The target is a PqqD family chaperone of lasso peptide biosynthesis from Nocardia, or possibly one domain of it. Its site combines beta strands and their connecting loops with one face of a helix.

Target sequence: MDTTTPRPGLSFVRTEYGGVVLDLKQGEYWRLNPVGAEVFASLLAGDAADPVAAVLDRFDVDAVTAQRDVAELVSHLRAVGLVPS

The binder is a nanobody, which starts as: QVQLVESGGGLVQAGGSLRLSCAASGFTVSTFDMAWFRRAPGKEREFVAAILIIIGITFYTDSVKGRFTISRDHAKNTVSLQMNSLRPEDTAVYYCAARRPKFDLGDDPYYWGQGTRVTVSA

Predicted complex (target, then binder):
Amino acid sequence: MDTTTPRPGLSFVRTEYGGVVLDLKQGEYWRLNPVGAEVFASLLAGDAADPVAAVLDRFDVDAVTAQRDVAELVSHLRAVGLVPS
Amino acid sequence: QVQLVESGGGLVQAGGSLRLSCAASGFTVSTFDMAWFRRAPGKEREFVAAILIIIGITFYTDSVKGRFTISRDHAKNTVSLQMNSLRPEDTAVYYCAARRPKFDLGDDPYYWGQGTRVTVSA
């Protein structure tokens, strides 16, 4: 059962049009669009997180679309090393 | 061809200030994400400060926040790092870095300068 909690050592900064994730020790950063920023912020809340609910609350999308988009984003976050596999 | 040349390093007493400058050629500094990194003797290169053009933010590693300021000068096509309240642990080679802005999670390598040495004596 894989965790969706972001790896330790990351900082998150919201921006006007999304967000940025920072690794201040490695000097790496990743850009997120508005949906991605809300999903990542939800994942930082840990086991109580419900990123699909966060997307539905903040964006005009249906539940099926939100579920698919969250799953795709989490997969991308794993691919770049922000969420453990 | 992207090139970055740092200057302004030197020897300074603890509590003093230095201003580093990074001259860019092959691109306009207002169109790239710009950053400063440093490498202390015997240590790995670490992030210091960045200015992200599309996102419109600046940010700093915790140990320099409130003491260092990154800025750009369009007329000179430079990026600067104003370093105040310097400490011996700020001793390092400082590197200017530039990266094309990205809109996704892609990993794009930095272009690097050759570095400028900063020594902060106790």
């Amino acid at each position: 059962m894989d965790t969706t909690t972001p790896r330790p050592g990351l900082s998150f900064v919201r921006t006007e049009y999304g967000g940025v994730v920072l690794d201040l020790k490695q000097g790496e950063y990743w850009r997120l669009n508005p949906v991605g920023a809300e999903v990542f912020a939800s994942l930082l809340a840990g086991d109580a997180a419900d990123p699909v609910a966060a997307v539905l609350d903040r964006f005009d999308v249906d539940a099926v679309t939100a579920q698919r988009d969250v799953a795709e984003l989490v997969s991308h976050l794993r691919a770049v090393g922000l969420v453990p596999s | 061809q992207v090139q970055l040349v740092e200057s302004g390093g030197g020897l300074v007493q603890a509590g003093g200030s230095l201003r580093l400058s990074c001259a860019a050629s092959g691109f306009t500094v207002s169109t790239f994400d710009m950053a400063w990194f440093r490498r202390a003797p015997g240590k790995e290169r670490e992030f210091v400060a960045a200015i992200l053009i599309i996102i419109g933010i600046t940010f700093y590693t915790d140990s320099v926040k409130g003491r260092f300021t990154i800025s750009r000068d369009h007329a000179k096509n430079t990026v600067s790092l104003q370093m105040n309240s310097l400490r011996p642990e700020d001793t390092a080679v400082y590197y200017c870095a530039a990266r094309r802005p990205k809109f996704d999670l892609g990993d794009d390598p930095y272009y690097w300068g050759q570095g400028t040495r900063v020594t902060v004596s106790a």

All structures and binding outcomes here are computed predictions, and none comes from an experiment. Residues are numbered sequentially along each chain, not by an antibody scheme. Each candidate is made from, and compared with, the best design so far, called the template.

## Candidate 1: K102W

K102, in the binder's CDR3 loop, only grazes target R31. Replacing it with tryptophan gives a predicted loss, and no reliable binding pose emerges. The large ring may be hard to accommodate, though so faint a contact explains little.

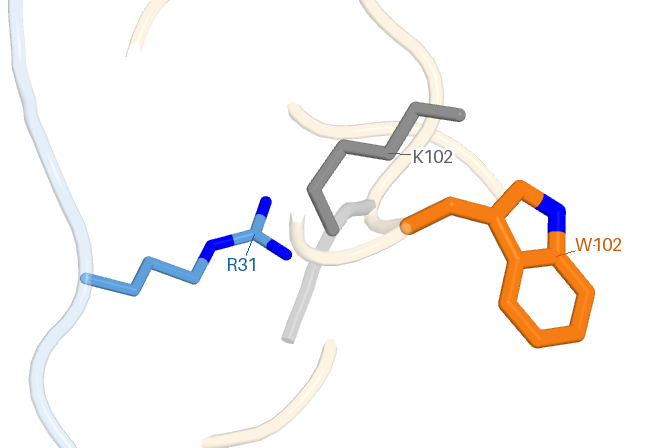
K102W is overlaid on the template's pose near target R31, with the old side chain gray, the new one orange and the target blue. Each close-up shows one of several predicted models, with close polar atoms joined by dashes; the text counts only contacts that most of the models share.

## Candidate 2: R100L and D107F

In CDR3, R100 has no lasting target contact, while D107 sits near the like charge of target E28. Making both hydrophobic brings a predicted loss. The pose is uncertain, so any benefit of removing the repulsion cannot be separated from the costs of either mutation.

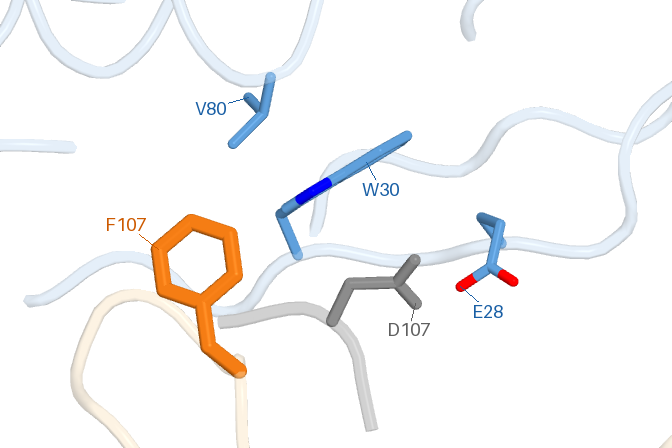
D107F is shown with target E28, W30 and V80.

## Candidate 3: K102Y and Y110F

Tyrosine replaces K102 beside target R31, and CDR3 residue Y110, which brushes target G27 and Y29, loses its hydroxyl. The result is a predicted loss. With no dependable pose, either the added bulk or the missing hydroxyl could be responsible.

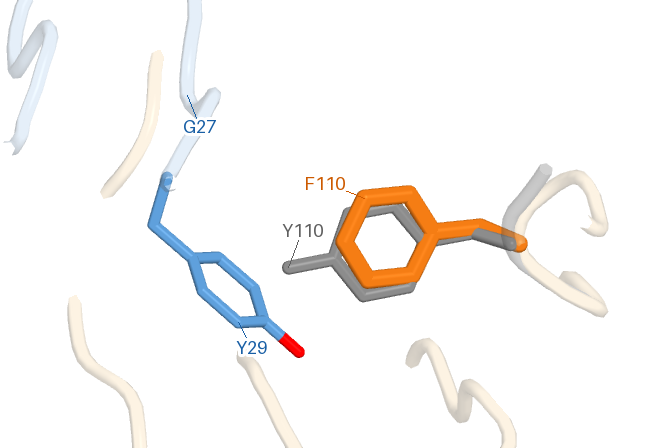
Y110F is overlaid on the template's pose beside target G27 and Y29.

## Candidate 4: K102S and D107Q

K102, at the edge of target R31, shrinks to serine, and D107, near target E28, becomes a neutral amide. Together they yield a predicted gain, and this candidate becomes the template.

Q107 hydrogen bonds to target E28 and the backbone of Y29, and rests against W30. S102 still only grazes target R31, while binder I55 picks up target Y17. Trading repulsion for hydrogen bonds is the likeliest explanation, although neither mutation is tested alone.

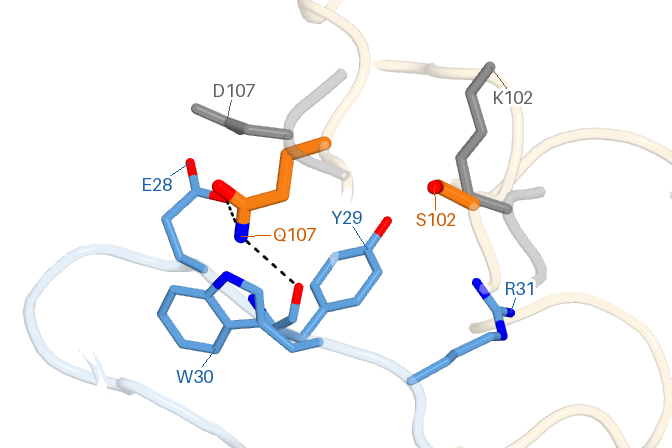
D107Q and K102S are shown with target E28, Y29, W30 and R31.

## Candidate 5: Y110Q

In the new template, Y110 hydrogen bonds to the backbone of target G27. Glutamine here causes a large predicted loss, with no settled pose. It can also donate a hydrogen bond, but may be too short to deliver it.

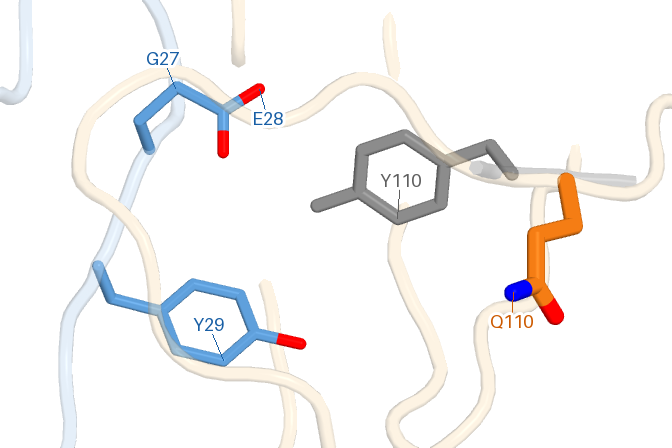
Y110Q is overlaid on the template's pose near target G27, E28 and Y29.

## Candidate 6: Y110E

The same tyrosine, bonded to target G27, now becomes glutamate. Again the predicted loss is large and the pose unreliable. Glutamate cannot donate a hydrogen bond to a backbone carbonyl, and it probably repels target E28.

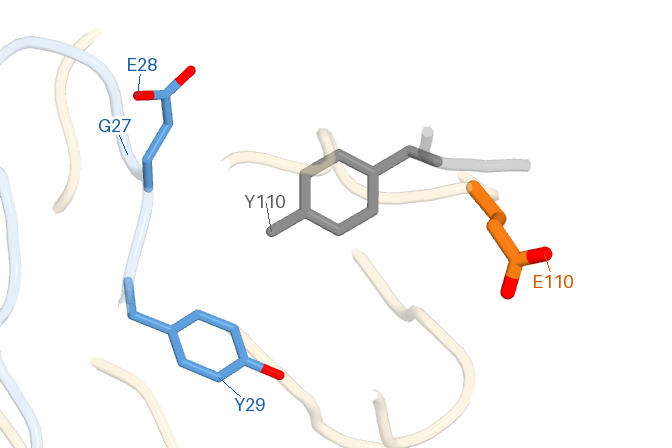
Y110E is shown with target G27, E28 and Y29.

## Candidate 7: D33M and P101W

D33, in CDR1, forms a salt bridge with target R31 and both hydrogen bonds to and lies against target Y29. P101, in CDR3, hardly meets target R31. Changing them to methionine and tryptophan produces a large predicted loss and no credible pose. Methionine cannot make the aspartate's polar contacts, a likely cause, though replacing proline may also reshape CDR3.

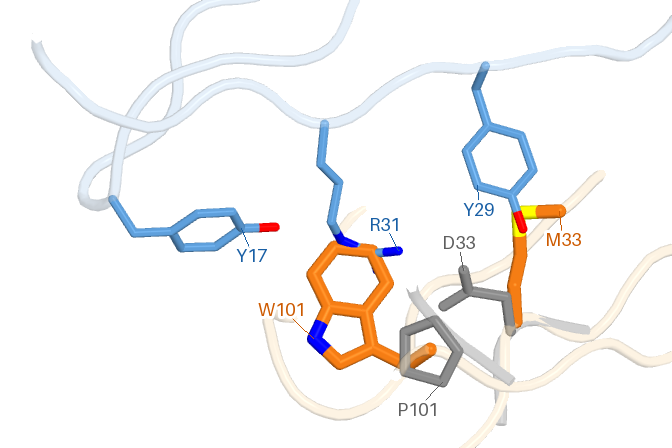
D33M and P101W are overlaid on the template's pose with target Y17, Y29 and R31.

## Candidate 8: Y110R

Arginine takes the place of Y110, the hydrogen bond partner of target G27. A predicted gain follows, and the mutation joins the template.

R110 keeps the backbone bond and adds a salt bridge with target E28. Contacts also shift elsewhere: binder F47 meets target Q26, binder I53 makes a backbone hydrogen bond to target R31, and binder L52 leaves target V20. Position 110 appears to suit a hydrogen bond donor with long reach, which tyrosine and arginine both offer, and arginine adds a complementary charge.

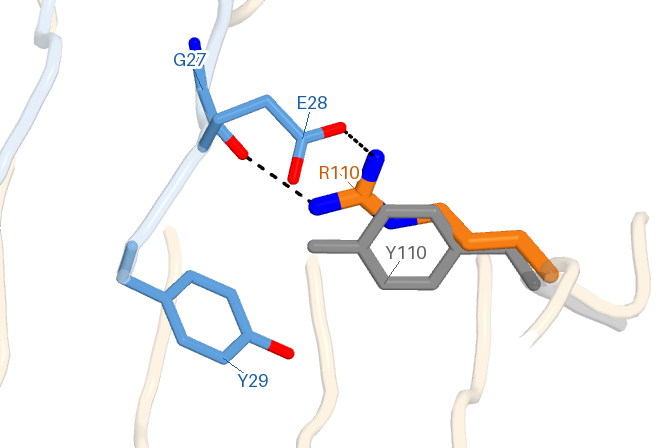
Y110R is shown with target G27, E28 and Y29.

## Candidate 9: R99H

R99, in CDR3, also forms a salt bridge with target E28. Histidine in its place leads to a large predicted loss, and the binder cannot be placed with confidence. Shorter and mostly uncharged, histidine probably cannot sustain the bridge, and R110 alone seems unable to compensate.

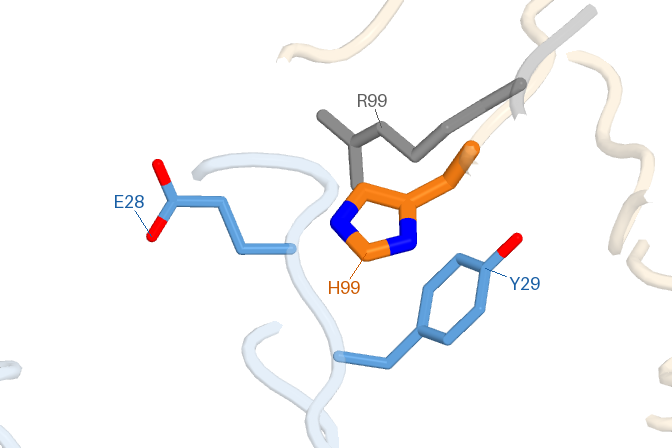
R99H is shown with target E28 and Y29.

## Candidate 10: L52F and I53Y

Two CDR2 residues become aromatic: L52, which rests on target Y29, and I53, whose backbone bonds to target R31. The pair incurs a large predicted loss.

F52 reaches target V20 and L22 as well as Y29, but Y53 lacks the backbone bond, and binder I57 loses target V13 and V20. The rings may push the loop out of position, so wider contact at one residue need not improve the whole interface.

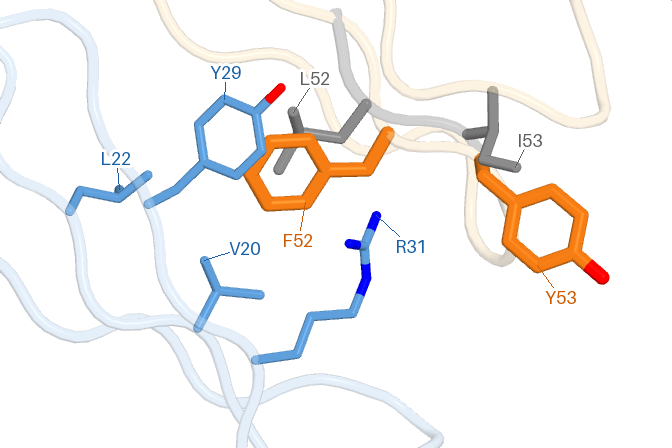
L52F and I53Y are shown with target V20, L22, Y29 and R31.

## Candidate 11: L52F and L105I

L52, against target Y29, again becomes phenylalanine, while CDR3 residue L105, nestled among target W30, L32 and H76, becomes isoleucine. The outcome is a large predicted loss without a trustworthy pose. Isoleucine branches closer to the backbone and may fit this patch poorly, but L52F, shared with the previous candidate, is also suspect.

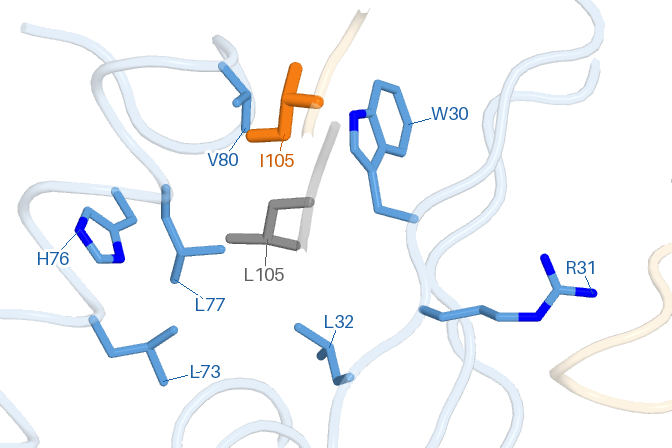
L105I is overlaid on the template's pose among target residues including W30, L32, H76 and V80.

## Candidate 12: I53Y and R99N

Tyrosine replaces I53, whose backbone bonds to target R31, and asparagine replaces R99, a partner of target E28. This too is a large predicted loss, with the pose unresolved. Losing the salt bridge could suffice, as R99H suggests, though I53Y may contribute.

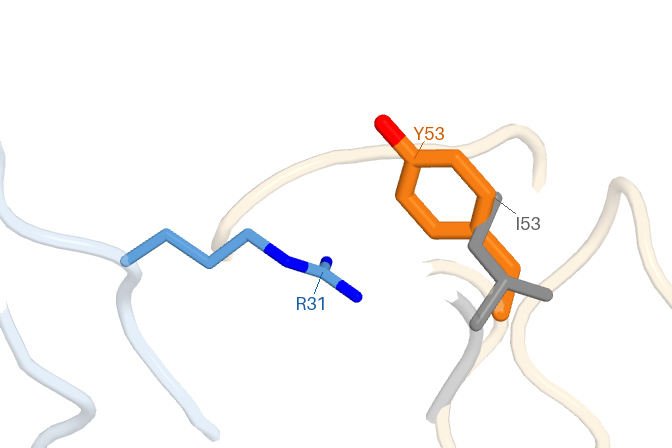
I53Y is overlaid on the template's pose beside target R31.

## Candidate 13: Q107M

Q107 hydrogen bonds to target E28 and the Y29 backbone, and leans on W30. Swapping it for the similarly sized methionine gives a large predicted loss. M107 still touches target W30 but makes neither hydrogen bond, which suggests that this position needs polar pairing as well as packing.

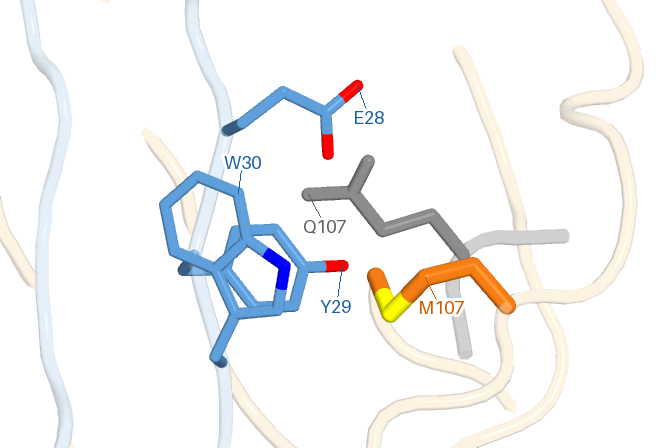
Q107M is shown with target E28, Y29 and W30.

## Candidate 14: I55E

I55, a CDR2 residue resting on target T15, becomes glutamate. The mutation delivers a predicted gain and is carried forward.

E55 keeps target T15, lies along V20 and R31, and forms a salt bridge with R31. Binder I54 gains target Y17 and R31, and binder F103 also gains Y17, although binder I53 loses its backbone bond. The new charge pair and the packing around it probably outweigh that cost.

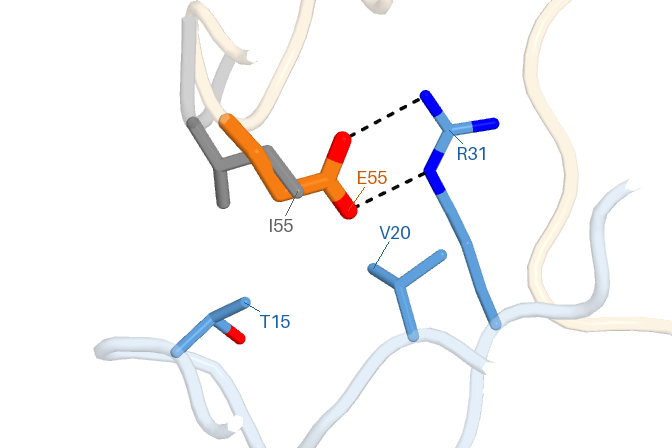
I55E is shown with target T15, V20 and R31.

## Candidate 15: I54L and I57L

Leucine replaces two CDR2 isoleucines: I54, against target Y17 and R31, and I57, which skims target V13, T15 and V20. Predicted binding is essentially unchanged, so the template stays. L54 keeps the same partners and L57 meets target L22, suggesting some tolerance for hydrophobic side chains of equal size.

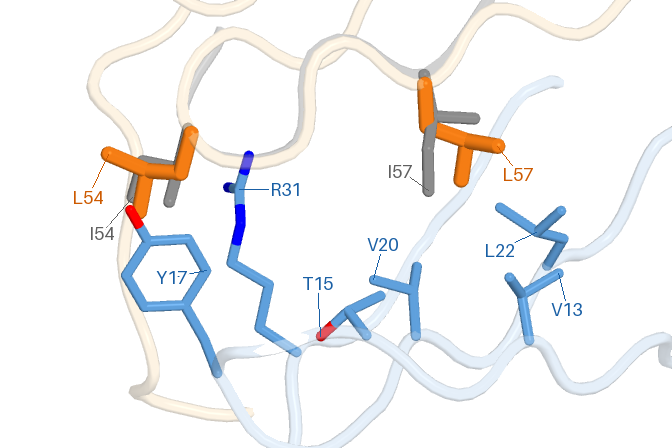
I54L and I57L are shown with target V13, T15, Y17, V20, L22 and R31.

## Candidate 16: D33S and S102D

D33, which holds target Y29 and R31, becomes serine, while S102, on the fringe of target R31, becomes aspartate. A large predicted loss results, with no convincing pose. As in candidate 7, removing D33 is the likely cause but is not isolated. An acid at binder position 102 does not appear to substitute for it.

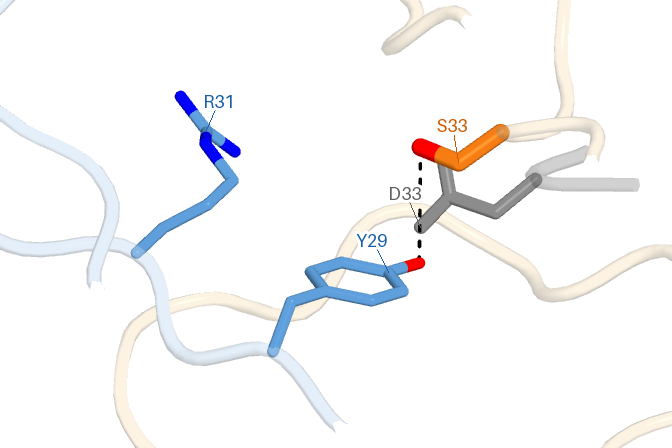
D33S is shown with target Y29 and R31.

## Candidate 17: F103I

F103, in CDR3, lies against target Y17, R31 and L32. With isoleucine there, the prediction holds about level and the template is retained. I103 only brushes target R31, but binder L105 gains target L32 and binder Q107 gains target W30, which may offset the missing ring.

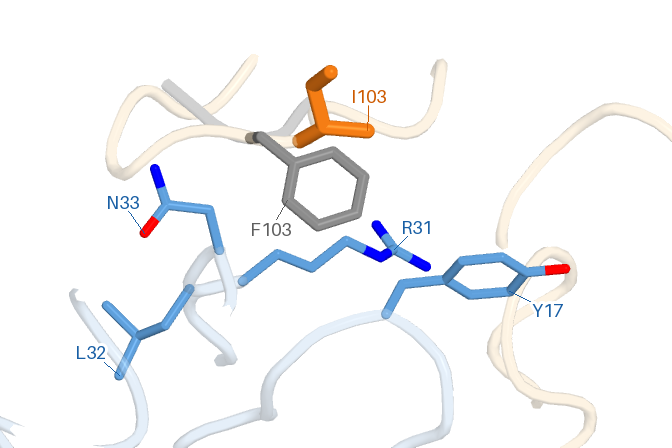
F103I is shown with target Y17, R31, L32 and N33.

## The best design and what the target favors

Candidate 14 ranks best overall. It carries I55E, K102S, D107Q and Y110R, and shows a large predicted gain over the start, with a confidently modelled interface.

Its sequence is: QVQLVESGGGLVQAGGSLRLSCAASGFTVSTFDMAWFRRAPGKEREFVAAILIIEGITFYTDSVKGRFTISRDHAKNTVSLQMNSLRPEDTAVYYCAARRPSFDLGQDPRYWGQGTRVTVSA

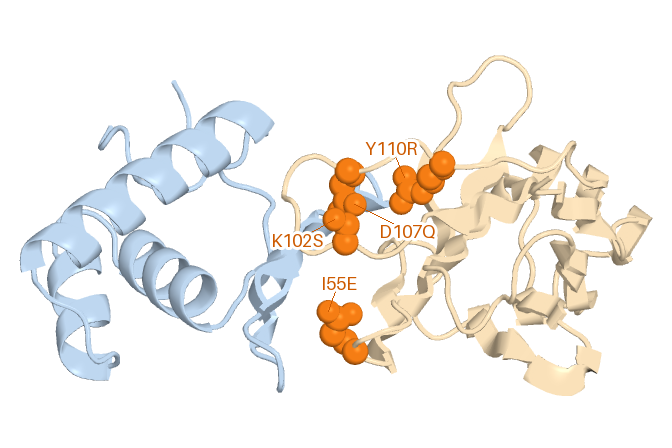
The final complex has the target in pale blue and the binder in pale orange, with side chains that differ from the start as orange spheres.

The predictions favor a binder that complements two charges on the same target strand. Target E28 pairs with arginines at binder positions 99 and 110, and target R31 with acids at positions 33 and 55. The strand's backbone offers further hydrogen bonds, met by a long donor at binder position 110 and a neutral amide at 107.

Hydrophobic contacts surround this polar core. Binder F47, L52 and F59 cover parts of the stretch from target L22 to Y29, and binder L105 sits against target W30, H76 and V80. Binder positions 54, 57 and 103 tolerate the hydrophobic alternatives tried.

The predictions disfavor removing R99, putting glutamine or glutamate at binder position 110, and making position 107 nonpolar or 102 aromatic. On the weaker evidence of paired mutations, they also favor keeping binder D33 and avoiding aromatic rings at positions 52 and 53.